Shaping a minibinder for CutA

A lone tryptophan sits on a strand of this binding site, which continues across proline-containing loops and short stretches of helix dotted with acidic side chains. The site belongs to CutA, a divalent-cation tolerance protein from Rhodocyclales, and the binder is a 67-residue helical miniprotein. The structures here are computed rather than measured, so every effect on binding is a prediction.

Target: MTTQLVLTTAPDTELADRLAHELIANGLAACVKQFAPCQSTYRWQGQIERTTEIPLVIVTDDTRYPELEAWLKAAHPYDLPEILAIPCTGGHPGYLAWASNCTRAPT

Starting binder: GESEEEIEERVSSSPDFRRAKSVMDKLKEAIAEGDEKKIGKYSRKMAYWAERYRKKGLLRIFLKLIQ

Here is the predicted structure of the unmutated complex.
Amino acid sequence: MTTQLVLTTAPDTELADRLAHELIANGLAACVKQFAPCQSTYRWQGQIERTTEIPLVIVTDDTRYPELEAWLKAAHPYDLPEILAIPCTGGHPGYLAWASNCTRAPT
Amino acid sequence: GESEEEIEERVSSSPDFRRAKSVMDKLKEAIAEGDEKKIGKYSRKMAYWAERYRKKGLLRIFLKLIQ
Repeated sequence: MTTQLVLTTAPDTELADRLAHELIANGLAACVKQFAPCQSTYRWQGQIERTTEIPLVIVTDDTRYPELEAWLKAAHPYDLPEILAIPCTGGHPGYLAWASNCTRAPT
Repeated sequence: GESEEEIEERVSSSPDFRRAKSVMDKLKEAIAEGDEKKIGKYSRKMAYWAERYRKKGLLRIFLKLIQ
């Protein structure tokens, strides 16, 4: 089991709040960090766009990532939401143990 | 002071609208395929976008443009 940071965004703070709450309630995340709004610049349908988004960083276990991704794809209002996983190469052992316990799959 | 035409142009060219239109296109594909699970999924996403525009006082304009 390896702790992962999953990066995603929300179009507004109301959705960010709901995603964070539900990820925790469903045991898919140990913690969800909601950041200040950022400007995202990207090319979409032939145009370079800039929009305001709320970045989220989700602390989870790699064994739960497939379920987390599926849940996010269903809950997110975008048809192509940003969902990127980054494995942790280390960390405070007590914190890592706590995070794994928070996201252990129910039996 | 924006005219209705100016409001329509601002909405139809916005990033939010392009995101909503992409979901509408997926909904149309799902309907054409008869994929009931995808129809349900994309319908719920469209409900999010409709509510977002309702909160902005732009629901009528959104419904006109999203066809």

The binder meets the target with its second and third helices. On helix 2, P15 and R18 lie against the target's strands, while R19, S22 and V23 meet its Y78 and D79. On helix 3, K45, Y48 and W49 gather around the target's P77, and R52 and K55 pair with its D12 and E14. All mutations are in the binder, and each trial is compared with the parent sequence, the best design so far.

Trial 1. Does R19G/K41A/K45I/R52M hold the target more firmly than the parent sequence? Prediction: no, far less firmly, with no reliable bound structure. In the parent, R19 rests on the target's Y78, K41 grazes its A74, and R52 forms a salt bridge with its D12. K45 hydrogen bonds to the target backbone at K73, A74 and H76, where a helix ends. Isoleucine cannot make those bonds and methionine cannot keep the salt bridge, so there are several plausible causes.

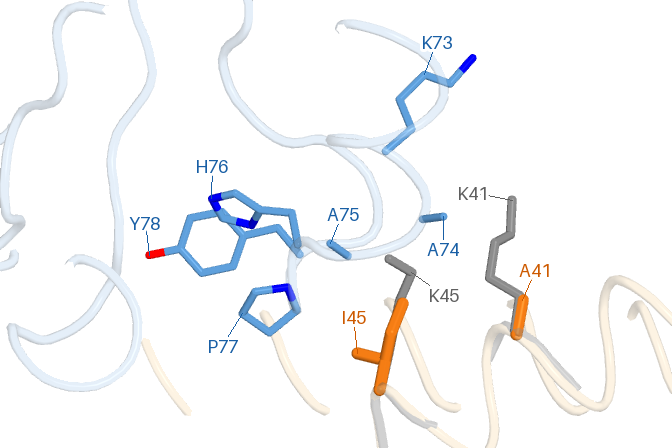
K45I and K41A laid onto the parent's pose near target K73 to Y78, with old side chains gray, new ones orange and target residues blue. These views use one predicted model apiece and draw its polar contacts as dashes; only those that persist from model to model count as bonds in the text.

Trial 2. True or false: R19I/V23Y would outperform the parent sequence. Prediction: false, it would underperform badly, and its placement is uncertain. These helix 2 positions normally touch the target's Y78 and D79. A short, branched isoleucine may not reach as arginine does, and tyrosine may be too large for the valine's space.

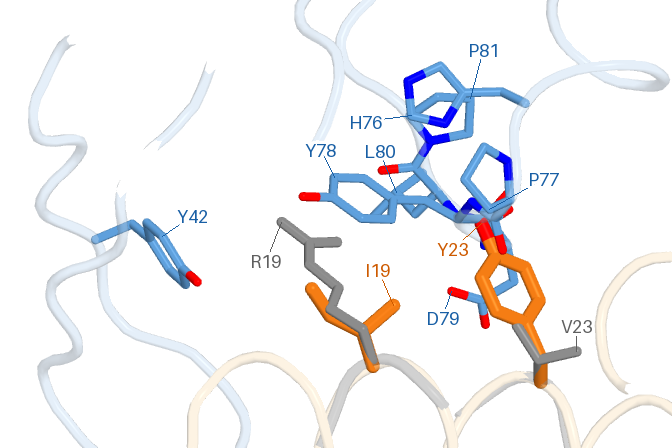
V23Y and R19I laid onto the parent's pose, beside target H76 to P81.

Trial 3. Is R18H something I'd regret ordering? Prediction: no, it improves binding. The binder's arginine lies along the target's W44, Q47 and E49, making a salt bridge with E49. Histidine gives up Q47 but stays against W44 and E49, now with a hydrogen bond to the glutamate. A compact ring may suit the neighboring tryptophan better than a long, flexible chain does. R18H joins the parent sequence.

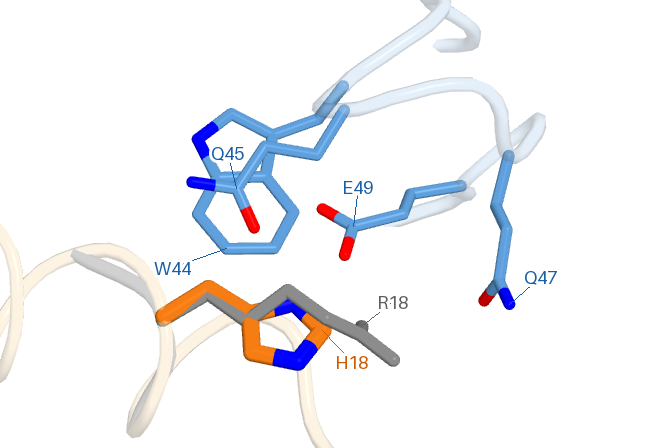
R18H with target W44, Q47 and E49.

Trial 4. Is D16L/K45W an upgrade? Prediction: no, a steep downgrade, with no trustworthy pose. The binder's D16 has no lasting target contact, so suspicion falls on position 45. A bulky indole is probably a poor substitute for a slender lysine whose tip bonds to backbone carbonyls, though D16L could also contribute.

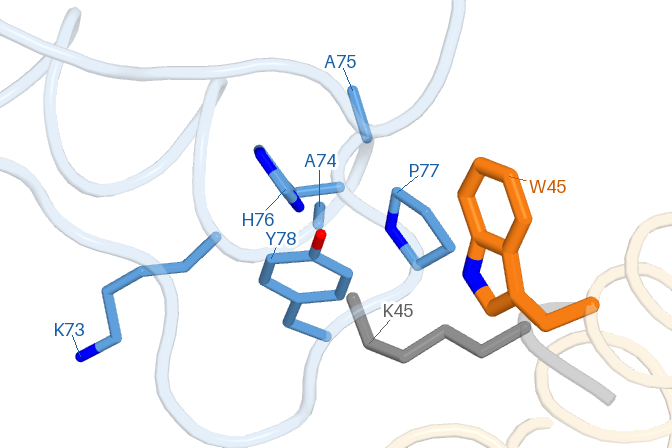
K45W beside target K73 to Y78.

Trial 5. Suppose S13N were present. Would this become a poorer binder? Prediction: no, about as good as before. Position 13 is on helix 1, and neither serine nor asparagine makes a steady contact with the target. The parent keeps its serine.

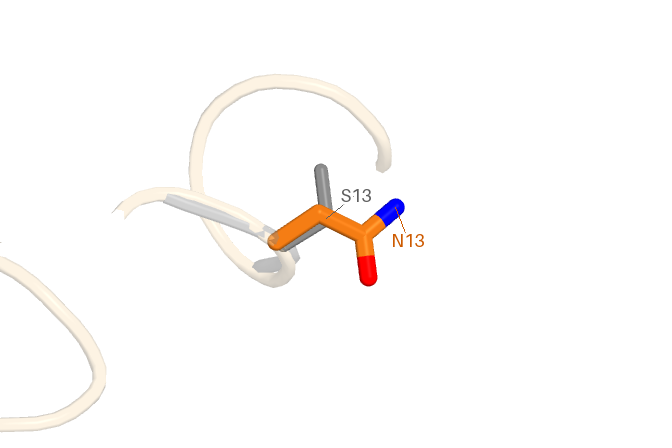
S13N, with no target residue close enough to be drawn.

Trial 6. Is R19Y/S22D/K45M/Y48H worth synthesizing if my goal is tighter binding? Prediction: no, it probably binds much worse, and no dependable complex emerges. The parent's S22 hydrogen bonds to the target's D79, so an aspartate there would bring like charges together. Methionine has roughly the reach of K45 but lacks its amine. The mutations also replace R19, which leans on the target's Y78, and Y48, which covers its P11, L15 and P77 and bonds to D12. Any of these could matter.

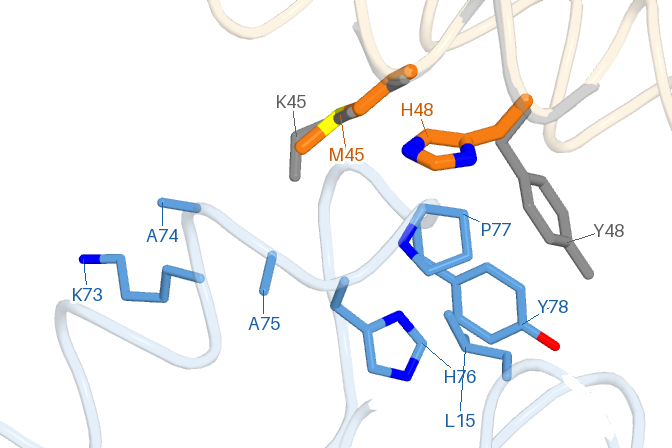
K45M and Y48H laid onto the parent's pose, near target L15 and K73 to Y78.

Trial 7. Does V23T/K45R/R52A/K55E leave the target more firmly bound? Prediction: no, much less firmly, and the binding arrangement is unresolved. R52A removes the partner of the target's D12, and K55E turns the partner of its E14 into another acid, a likely source of repulsion. The subtler swaps alter V23, next to the target's D79, and the backbone-binding K45. Their share of the damage is unknown.

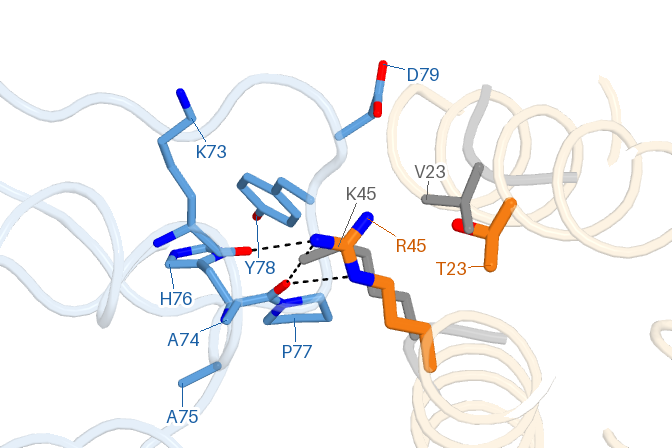
K45R and V23T beside target K73 to D79.

Trial 8. True or false: D16P/H18P/R19N/K45E would beat the parent sequence. Prediction: false, it would fall far behind, with no credible docked structure. Prolines at 16 and 18 could distort helix 2, and the latter removes the histidine that meets the target's W44 and E49. Asparagine shortens the side chain facing the target's Y78, while glutamate at 45 offers a negative charge to carbonyl oxygens that favor a positive one.

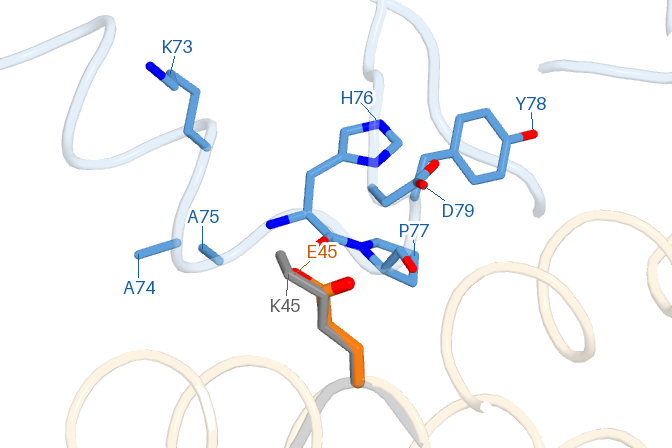
K45E laid onto the parent's pose, near target K73 to D79.

Trial 9. Would I regret ordering K41M/Y53F? Prediction: no, binding improves. Both positions are on helix 3. Where K41 only brushes the target's A74, methionine settles against it, a reasonable match of nonpolar groups. Position 53 has no steady target contact as either residue, so any effect there is probably indirect. The gain belongs to the pair, and both are carried forward.

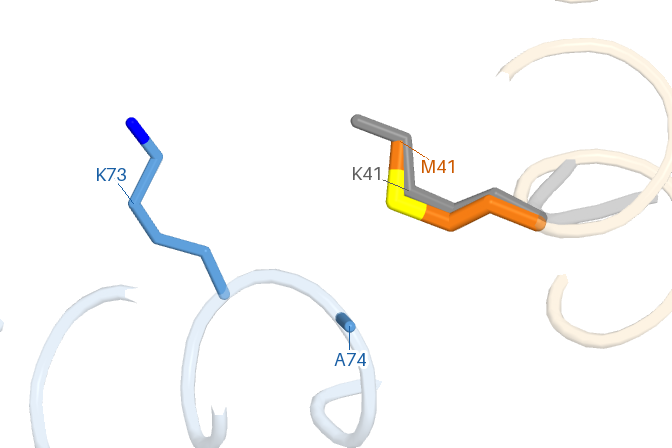
K41M with target K73 and A74.

Trial 10. Is K45R/Y48F an upgrade? Prediction: no, a large downgrade. Arginine still touches the target's P77, but its backbone hydrogen bonds go to K73, H76 and Y78, leaving A74 behind. F48 stays against the target's P11 and P77 while losing L15 and the bond to D12. Either the broader arginine tip fits poorly, the tyrosine hydroxyl is missed, or the two effects combine.

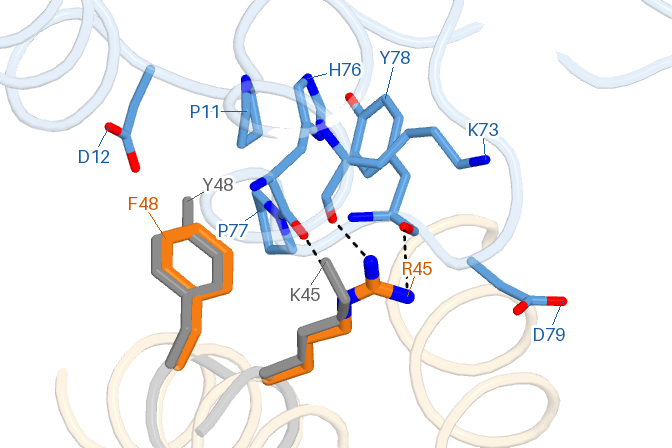
K45R and Y48F among target P11, D12, K73 and H76 to D79.

Trial 11. With K45Y present, would this become a poorer binder? Prediction: yes, a far poorer one, with no settled position on the target. This time position 45 changes alone. Lysine's charged amine can donate hydrogen bonds in several directions to the target's K73, A74 and H76 backbone while its chain lies along P77. A rigid ring with one hydroxyl seems unable to do that job.

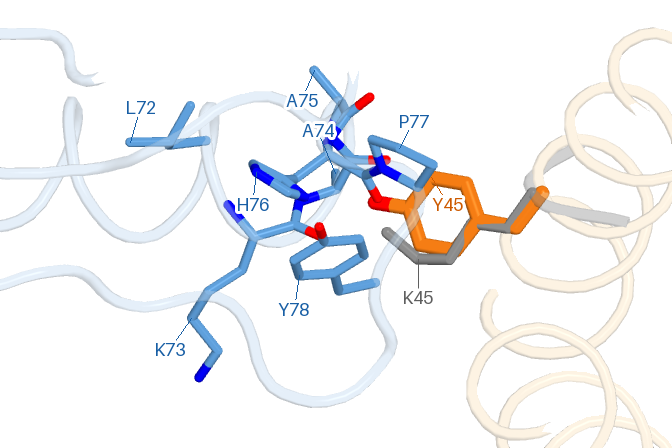
K45Y laid onto the parent's pose, near target L72 to Y78.

Trial 12. Is S22K worth making for tighter binding? Prediction: probably not, as binding looks unchanged. Lysine might seem a natural partner for the target's D79, but it only skims that residue, and the serine's hydrogen bond is lost. The binder's Y42 picks up a bond to D79, which may compensate. S22 stays.

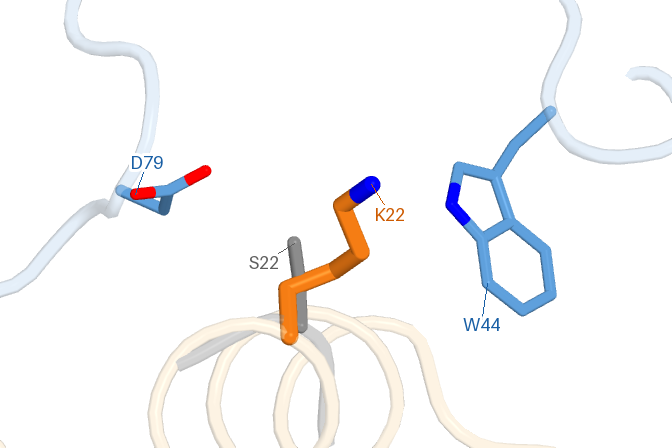
S22K with target W44 and D79.

Trial 13. Does P15V/K45R/Y48V/R52N grip the target more firmly? Prediction: no, far less firmly, and its pose cannot be trusted. The binder's P15 normally sits on the target's E49 and T51. On helix 3, valine is probably too small to cover the target's P11, L15 and P77 as Y48 does, asparagine cannot form a salt bridge with D12, and K45 is replaced again. The causes cannot be separated.

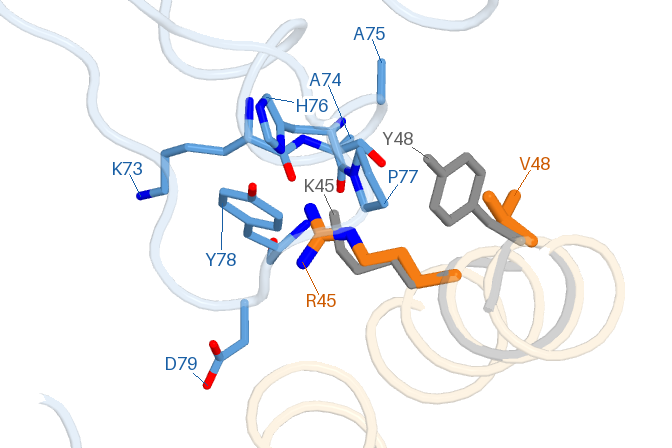
K45R and Y48V laid onto the parent's pose, near target K73 to D79.

Trial 14. True or false: V23R would outperform the parent sequence. Prediction: false, it would underperform by a wide margin. Arginine keeps the contact with the target's D79 and adds a salt bridge, while the binder's R19 and R52 gain hydrogen bonds to Y78 and the P11 backbone. However, the binder's H18 loses its bond to E49, and its K26 loses contact with D79. The larger side chain may shift the fit of helix 2, at a cost the new bonds do not repay.

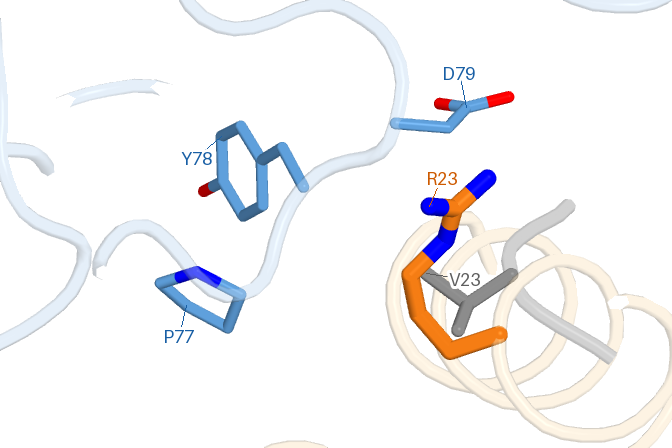
V23R with target P77, Y78 and D79.

Trial 15. Is R19S/V23A/M41F/Y48F an order I'd regret? Prediction: probably, since binding gets much worse and no convincing complex forms. Serine and alanine shrink the helix 2 surface that meets the target's Y78 and D79. Phenylalanine at 41 puts a stiff ring by the target's A74, and at 48 it removes the hydroxyl that bonds to D12. Lost packing is one plausible explanation.

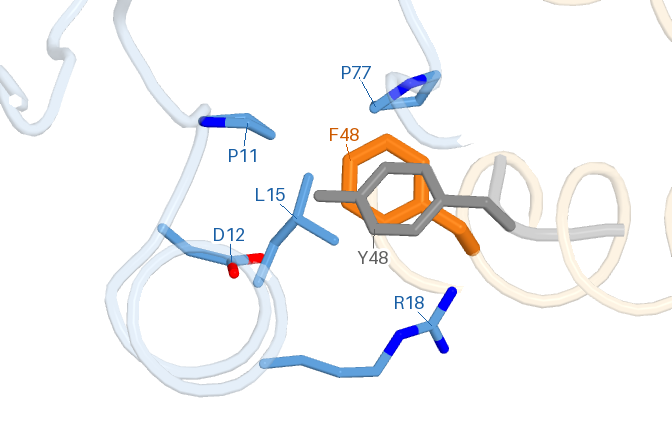
Y48F near target P11, D12, L15, R18 and P77.

Trial 16. Is S12L/K26S/K38N/M41K an upgrade? Prediction: no, more of a sidegrade. Binder positions 12 and 38 make no steady target contact before or after. S26 hydrogen bonds to the target's D79, where K26 simply rests against it, and the restored K41 lies against A74 as methionine does. Either methionine is not essential or gains and losses cancel. None of these mutations is kept.

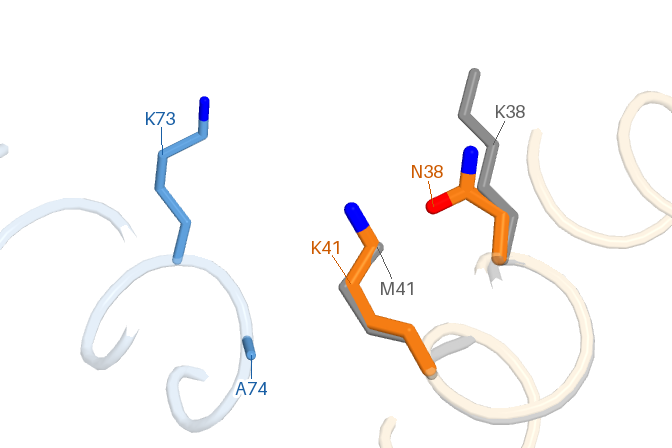
M41K and K38N near target K73 and A74.

Trial 17. Suppose Y48F were present alone. Would this become a poorer binder? Prediction: no, about as good as before. The ring still covers the target's P11, L15 and P77, and the hydrogen bond to D12 appears dispensable. That points to K45R, alone or in combination with Y48F, as the trouble in trial 10. The parent keeps Y48.

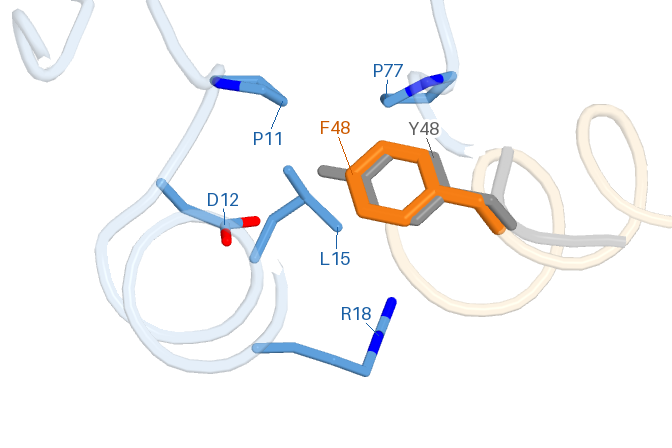
Y48F with target P11, D12, L15, R18 and P77.

Trial 18. Is I7K/K21M/K26S/L65V worth synthesizing for tighter binding? Prediction: yes, likely worth it, as binding improves. S26 hydrogen bonds to the target's D79, and so does the binder's Y42, perhaps because the smaller residue leaves room. Positions 7, 21 and 65, on helices 1, 2 and 4, make no steady target contact in either form. Since K26S is also part of the tie in trial 16, it cannot take the credit alone. All four mutations are kept.

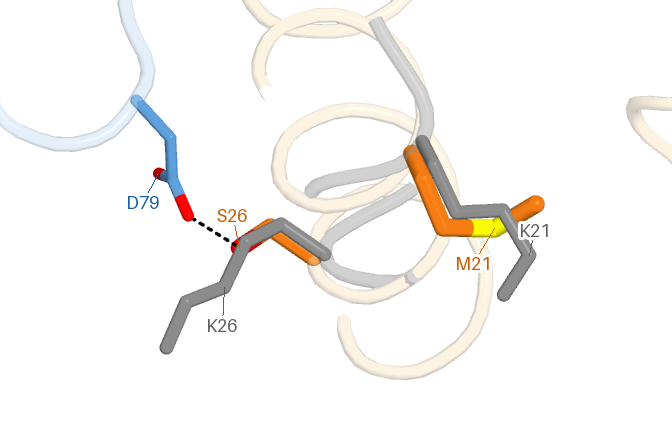
K26S and K21M, with target D79.

The best design overall carries I7K/R18H/K21M/K26S/K41M/Y53F/L65V. It is predicted to bind far better than the starting binder, and its modeled interface is a confident one.

Final binder: GESEEEKEERVSSSPDFHRAMSVMDSLKEAIAEGDEKKIGMYSRKMAYWAERFRKKGLLRIFLKVIQ

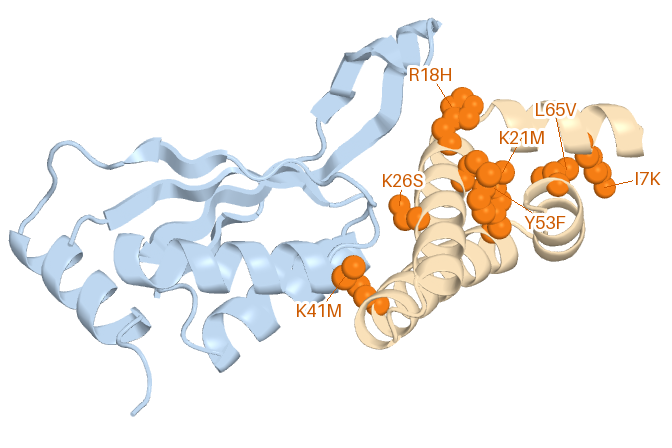
The final complex, with the target pale blue, the binder pale orange and side chains that differ from the start as orange spheres.

For this target, the predictions favor lysine at binder position 45, bonding to the backbone of the target's K73, A74 and H76. Every variant that replaces it fares much worse, even with arginine, although only tyrosine is tried alone. Nearby, they favor an aromatic ring at 48, either tyrosine or phenylalanine, over the target's P11 and P77. The binder's W49, never mutated, lies against the target's P77 and Y78, and methionine or lysine can meet its A74 from position 41.

On helix 2, the predictions favor histidine at 18 against the target's W44 and E49, and the compact valine at 23. In the best model, the hydroxyls of the binder's S22, S26 and Y42 surround the target's D79, whereas a new positive charge there brings no predicted gain at 22 and a large loss at 23. The binder's P15, R19, R52 and K55 are sensible to keep for the target's E49 and T51, Y78, D12 and E14 respectively, though they change only in groups. The main things to avoid are replacing K45 and adding bulk at 23, and probably also placing prolines within helix 2 or acids opposite the target's acids.